# Editing a minibinder against an Actinoplanes DUF6194 domain-containing protein

The target, possibly one domain of the full protein: MELDELAARICRLPEVVQLIAGPGTGAPELSWGDRFFFVGEDRMRPFATIVVRDVPGFDECSGLDRPGVFRLNLELGRSRFGDLFGFGPEEFAARRSGIDFATPDRWFPHPVYAVQSWASVVNPVTVDVDSLIGHARGRRR

The 65-residue starting binder: MKDKKRKRSPFLLPGMSDEQYDRVGKELGHDLEKDPESQEFMNKNPKKVVEVLKKVNDEYDERVR

Folding the sequences together gives this model.
Amino acid sequence: MELDELAARICRLPEVVQLIAGPGTGAPELSWGDRFFFVGEDRMRPFATIVVRDVPGFDECSGLDRPGVFRLNLELGRSRFGDLFGFGPEEFAARRSGIDFATPDRWFPHPVYAVQSWASVVNPVTVDVDSLIGHARGRRR
Amino acid sequence: MKDKKRKRSPFLLPGMSDEQYDRVGKELGHDLEKDPESQEFMNKNPKKVVEVLKKVNDEYDERVR
């Protein structure tokens, strides 16, 4: 699935607003090209993001500095995170060394925000995204 | 006492609470709500920004357990 197609699917959900980081947006350059998805008037806490670059020293495990590579991130909440991975967000630190953050088309705990119940997928193709996107959106009012 | 509607950069860490966001501003010594000055500072100081983001995020992770 192409990035633009994925973004369009997210934006079809009710009251979803997309912001794309770039020059003149107030965004730091390290985030330019990344996309942030919000519900309604909230502009502080996205429920989904699409990131297109590594942030050295912070978020660099997925190899995002390659052409055409992107990572979808969703805030799933504790229950759905547990259903997806078979362990809770609080166990992430203990399991981190066994997790692959780079293989495309597989859900994995977010390399930075798994403790806050975020999950990620690099370049999804066959894996289900729609039900998880709908779940993440539905958690917001 | 809310004299101003809180405005916050939508492009900083998606899981960041208002407390963490305020802490990032204090650690950087900048008003994160003052564009374009805050954007210009962050673009000129990317290593410091990353250090502060990581510090604030790591402190939160330890707190949540």

The site combined hydrophobic strands with surrounding loops. In the binder's first loop, P10 and F11 lay against target L19, F36 and F38, while P14 reached target P46, T49, Y113 and W118. Binder helix 2 followed the target from G26 to E29, and helix 3 crossed target G57, F58, V115 and Q116.

All structures and outcomes here were computed, not measured. Each variant was made from the best design so far, called the working design.

## The first loop and its neighbouring helices

F11L/N43D/V50Y was predicted to be damaging. Binder F11 had rested on target L19, A21 and F36, binder N43 had hydrogen-bonded to the target E29 backbone, and binder V50 had touched target G57. The variant could not be placed reliably. Leucine offers less surface than phenylalanine, aspartate lacks asparagine's hydrogen-bond donor, and tyrosine needs more room than valine, so any edit could have contributed.

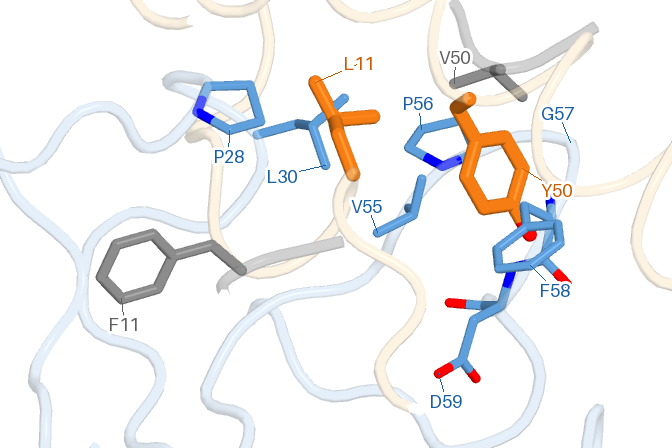
F11L and V50Y laid onto the earlier pose near target P28, L30 and G57, with old side chains gray, new ones orange and target residues blue. The close-ups each come from a single predicted structure, whose polar contacts are dashed; only those that persist from model to model count as bonds in the text.

With K5R/L13M, predicted binding was improved, and this became the working design. Binder K5 had no steady partner, whereas R5 formed a salt bridge with target D42, a plausible source of the gain. Binder M13, like the leucine before it, only grazed target Y113. Nearby, binder L12 gained contact with target S31, and binder M16 with target Y113.

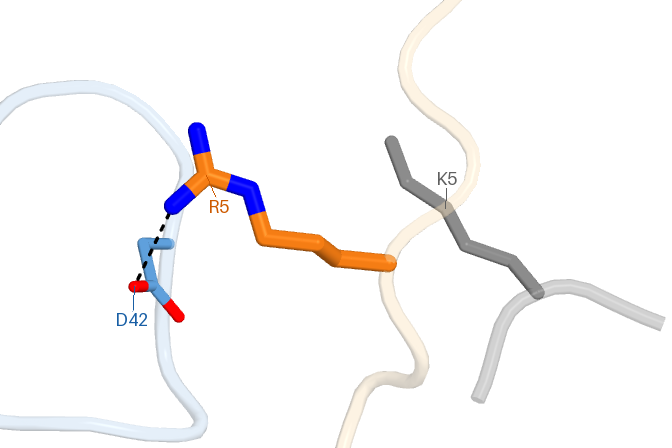
K5R beside target D42, with the old binder laid onto the new pose.

F11L/N43H/V50M was expected to reduce affinity greatly. No dependable pose emerged. Again the binder gave up its aromatic ring against target L19 and F36, its amide at target E29 and its compact valine at target G57, and these changes could not be weighed separately.

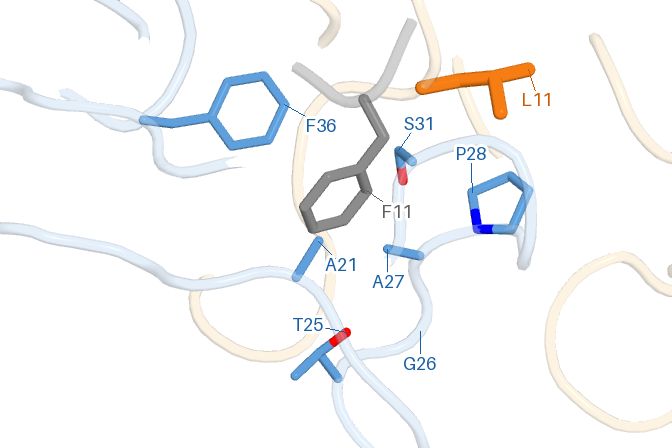
F11L among target A21, A27, P28 and F36.

For R5F/K54Y, predicted affinity decreased sharply. Phenylalanine could not keep the salt bridge from binder R5 to target D42, while K54 in binder helix 3 had only brushed target G57 and F58. The lost charge pairing may have mattered, but the new contacts were uncertain.

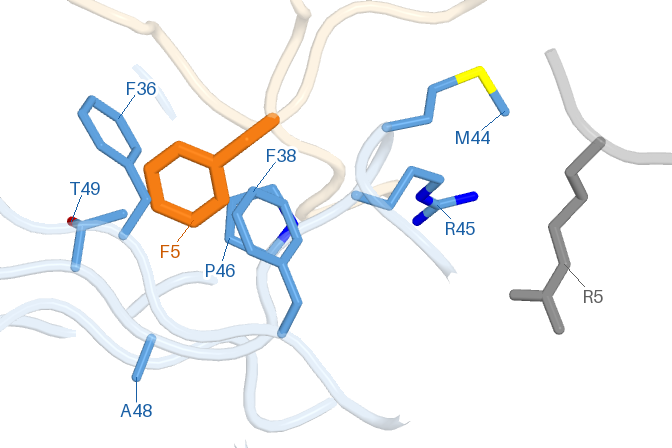
R5F laid onto the earlier pose, with target F36, F38, M44 and R45.

M16F/N43Y/V50Y was predicted to be very damaging. These binder positions had met target Y113, E29 and G57, respectively. Large, rigid rings may have crowded those contacts, although there was no trustworthy pose to confirm it.

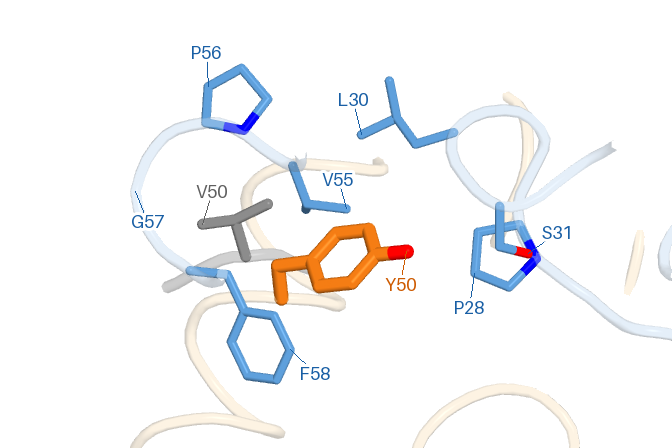
V50Y near target L30, V55, G57 and F58.

With L12S/N43R/Y60L, predicted binding was greatly reduced. Binder L12 had nestled against target P28, L30 and S31, binder N43 had bonded to target E29, and binder Y60 had covered target V115 and Q116. The variant's placement was unresolved. Smaller side chains at 12 and 60 may have sacrificed packing, and arginine may have been too long to replace the asparagine.

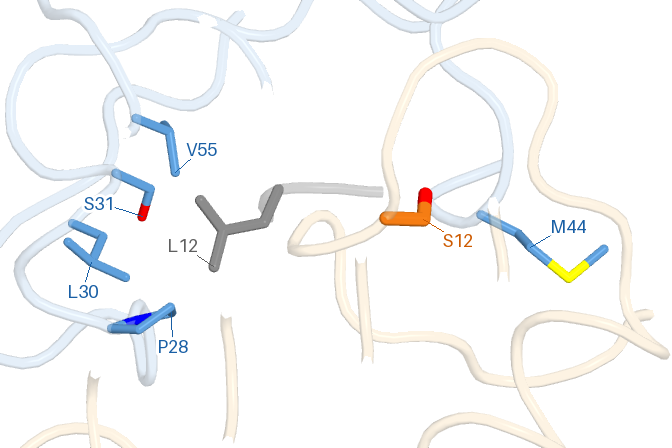
L12S laid onto the earlier pose near target P28, L30 and S31.

## Around the target's T25 and F58 loops

D18E/K34Y/Q39E was expected to enhance affinity greatly, and all three edits were carried forward. Binder K34, in a loop, had lacked a stable contact. Y34 lay against target L19, G26 and R43 and hydrogen-bonded to the target T25 backbone. In contrast, binder E18 lost the aspartate's contact with target M44, and binder E39 stayed on target G26 and A27 without glutamine's hydrogen bond. Tyrosine, with a ring for packing and a polar tip, seemed the likeliest contributor, though it was not tested alone.

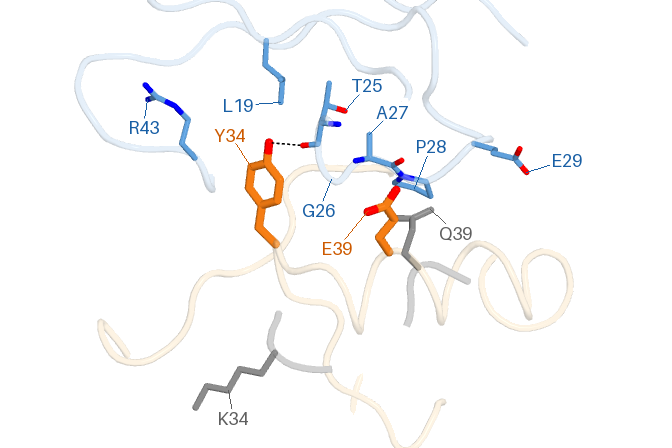
Q39E and K34Y with target L19, T25, G26, A27 and R43.

For M13K/E18D/L53I, predicted affinity decreased. Binder K13 engaged target Y113 more closely than methionine had, position 18 remained unpartnered, and binder I53 kept leucine's contact with target F58. Those contacts did not explain the decline. Elsewhere, binder L12 lost target L30 and binder P14 lost target T49, suggesting a less snug first loop.

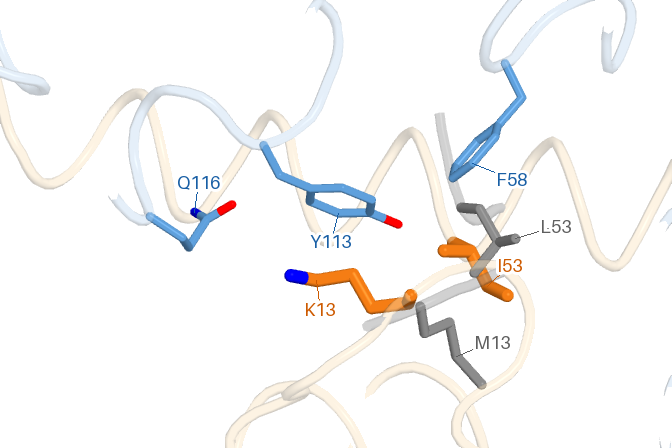
M13K and L53I with target F58, Y113 and Q116.

K7G/L12Y/L53F was predicted to be strongly damaging. Binder K7 had only skimmed target M44, but binder L12 had contacted target L30 and made a backbone hydrogen bond to target Y113, and binder L53 had leaned on target F58. Without a reliable pose, loosening by glycine and crowding by the new rings remained conjectures.

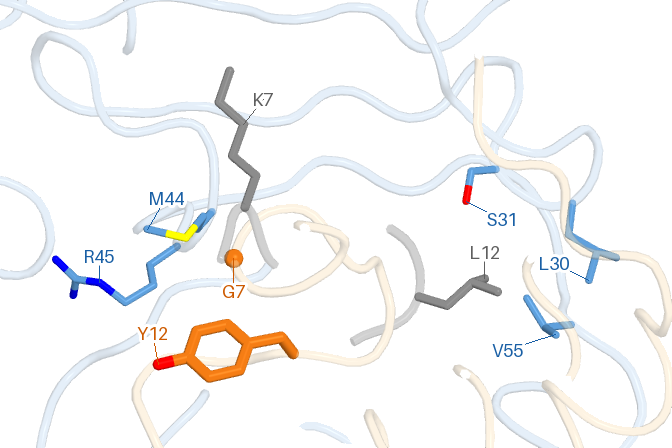
L12Y and K7G laid onto the earlier pose near target L30, S31 and M44.

K54E/N57V/R65K was expected to reduce affinity substantially. In helix 3, binder N57 had hydrogen-bonded to the target V112 backbone, which a valine side chain cannot do. The other edits reversed a charge near target G57 and F58 and shortened the side chain touching target A93. No convincing pose distinguished these possible causes.

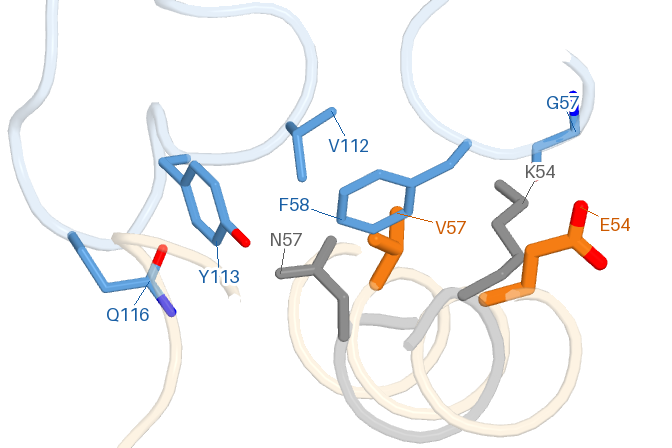
N57V and K54E laid onto the earlier pose near target G57, F58 and V112.

## The target's strands and the M44 loop

With P10V/F11Y/N57F, predicted binding was much reduced. Binder V10 retained proline's contacts with target F38 and M44, and binder Y11 kept most of the ring's packing while adding a hydrogen bond to the target T25 backbone. However, binder F57 touched target V112 without asparagine's hydrogen bond, binder L12 lost its bond to target Y113, and binder P14 left target P46 and W118. The local gains apparently could not offset these losses.

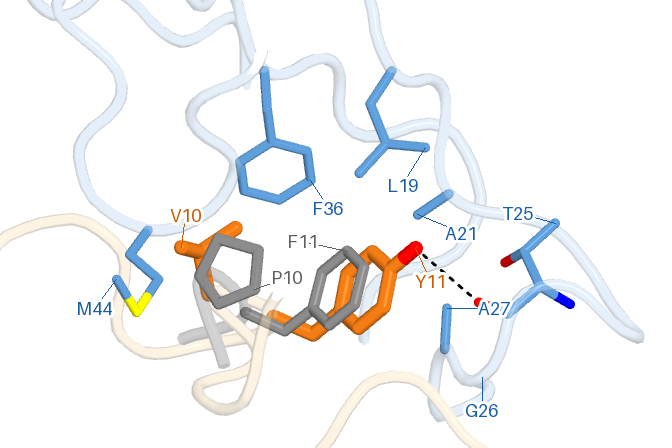
F11Y and P10V with target L19, T25, F36 and M44.

For P10M/N43F/K54S, predicted affinity decreased steeply. Binder P10 had sat on target F38 and M44, binder N43 had bonded to target E29, and binder K54 had made only glancing contact. The variant had no well-defined placement. Losing proline's backbone restraint or asparagine's hydrogen bond offered reasonable explanations.

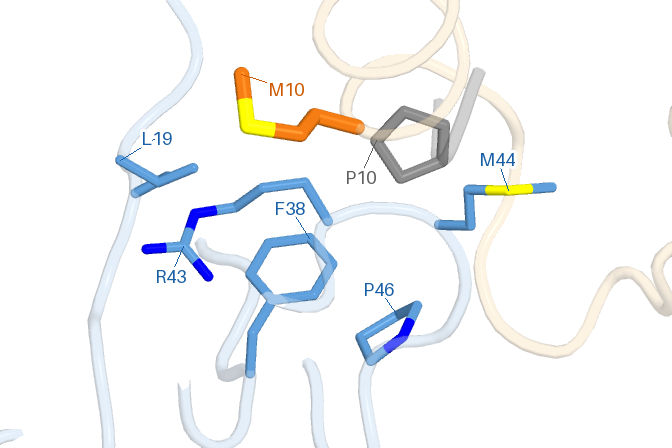
P10M near target L19, F38, M44 and P46.

P10Q/N57R/D61N was predicted to be damaging. Binder Q10 gave up proline's contact with target F38 and hydrogen-bonded to the target M44 backbone. Binder R57 moved its position's hydrogen bond from target V112 to F58, while binder N61 stayed on target V115. New polar contacts seemed not to compensate for the altered packing, or for binder Y34 losing its bond to target T25.

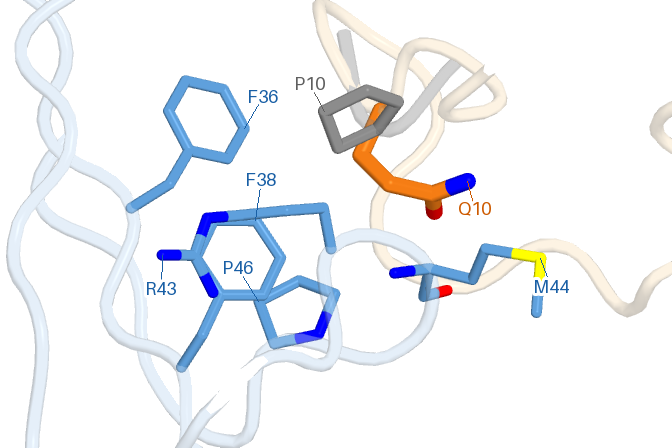
P10Q with target F36, F38, M44 and P46.

Y21H/E33L/V50I was predicted to be advantageous and became the working design. In helix 1, binder H21 reached target M44, where tyrosine had held no steady contact. Binder I50 kept valine's contact with target G57 and added V55, plausibly because isoleucine extends the same branched shape by one carbon. Binder position 33 had no regular partner before or after. Either new contact could have helped.

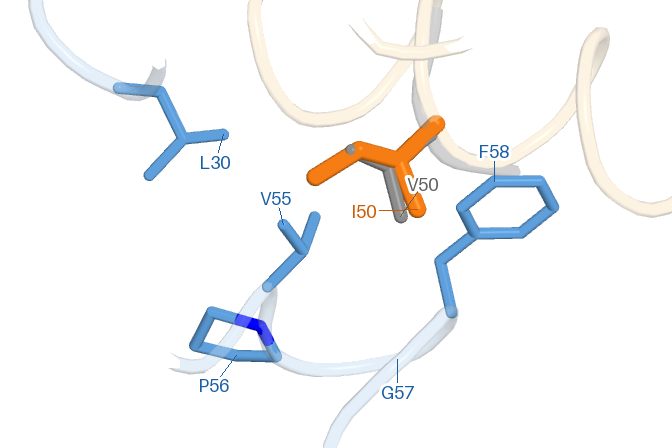
V50I beside target L30, V55, G57 and F58.

With F11M/M16G/I50L, predicted affinity decreased greatly. Binder M11 covered much of phenylalanine's patch but missed target P28. Binder G16 had no side chain to replace methionine against target Y113, and binder L50 only grazed target V55 and no longer rested on G57. Thinner packing at all three positions suggested that shape mattered as well as hydrophobicity.

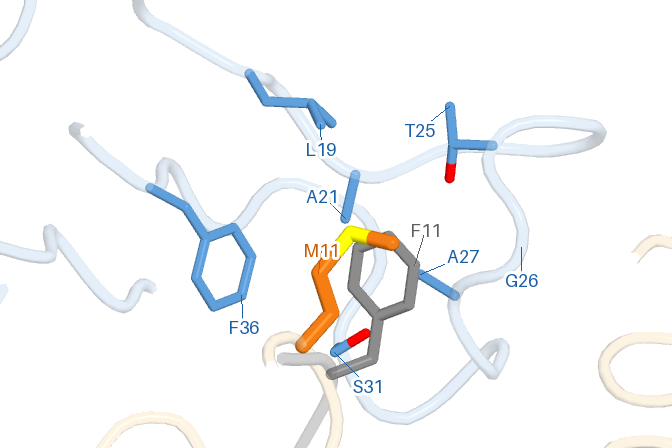
F11M among target L19, A21, A27 and F36.

P10G/M42Q/L53V was expected to reduce affinity sharply. Binder P10 had fitted against target F36 and F38, whereas glycine made only faint contact. Binder Q42 and V53 kept their positions' partners, target P28 and F58. Binder P14 also lost target F36 and T49, consistent with a more flexible loop sitting less well.

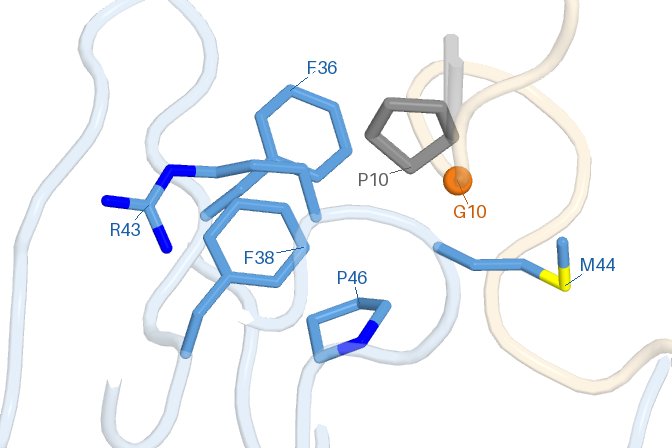
P10G near target F36, F38, M44 and P46.

P10K/M13A was predicted to be highly damaging. Binder K10 exchanged target F36 and F38 for M44 and P46, hydrogen-bonding to the M44 backbone much as glutamine had. Binder position 13 still scarcely met target Y113, while binder P14 lost target F36 and P46. Proline's loss was therefore the likelier cause, though not an isolated one.

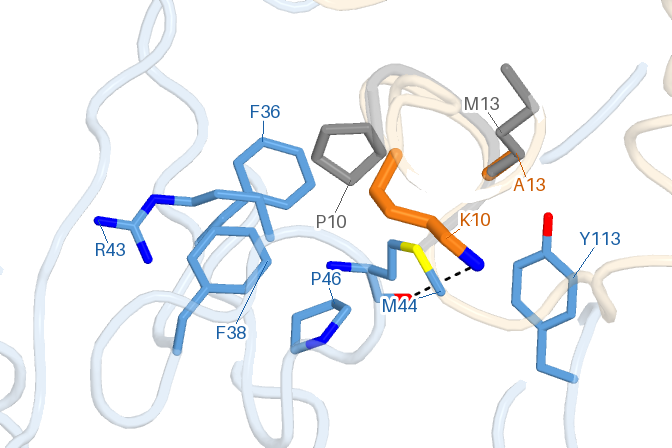
P10K and M13A with target F36, F38, M44 and Y113.

With H21L/Y34Q/K54W, predicted binding was strongly reduced. Binder Q34 lost tyrosine's packing on target L19 and R43, along with its hydrogen bond, by then to the R43 backbone. Binder L21 met target M44 more lightly than histidine had, and binder P10 left target F36 and F38. Binder W54 added contact with target V112 and a bond to the target G57 backbone, apparently too little to compensate.

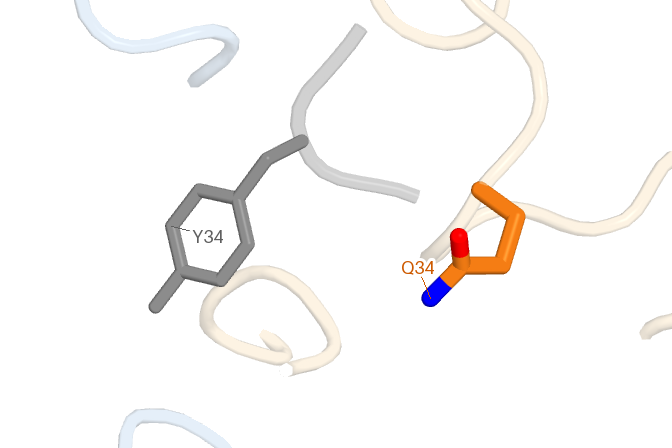
Y34Q with the old binder laid onto the new pose and no target residue close enough to draw.

## The interface as a whole

The best design carried K5R/L13M, D18E/K34Y/Q39E and Y21H/E33L/V50I. Its predicted binding was greatly improved over the start, and its interface was modelled with confidence.

Its sequence: MKDKRRKRSPFLMPGMSEEQHDRVGKELGHDLLYDPESEEFMNKNPKKVIEVLKKVNDEYDERVR

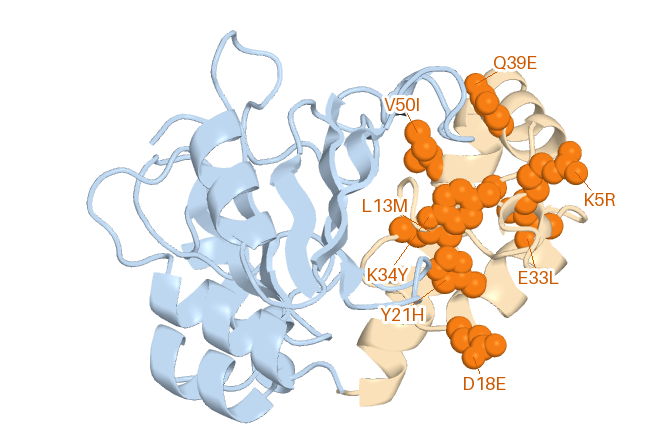
The final complex, with the target pale blue, the binder pale orange and side chains that differ from the start as orange spheres.

Because edits always came in groups, the preferences at single positions remained inferences. The predictions favored a well-shaped hydrophobic binder loop: rigid P10 on target F36 and F38, aromatic F11 among target L19, P28 and F36, aliphatic L12 on target L30, and P14 and M16 against target Y113.

Around that loop, they favored binder tyrosine at 34 against target L19 and R43, arginine at 5 within reach of target D42, and histidine at 21 by target M44. On helices 2 and 3, they favored isoleucine at 50 against target V55 and G57, leucine at 53 on target F58, and asparagines at 43 and 57 bonding to the target backbone at E29 and V112.

The predictions disfavored every variant that replaced binder P10, F11, L12, N43 or N57, as well as those that introduced glycine into the first loop or tyrosine at 50. They also argued against accepting a new hydrogen bond at the cost of the loop's hydrophobic fit.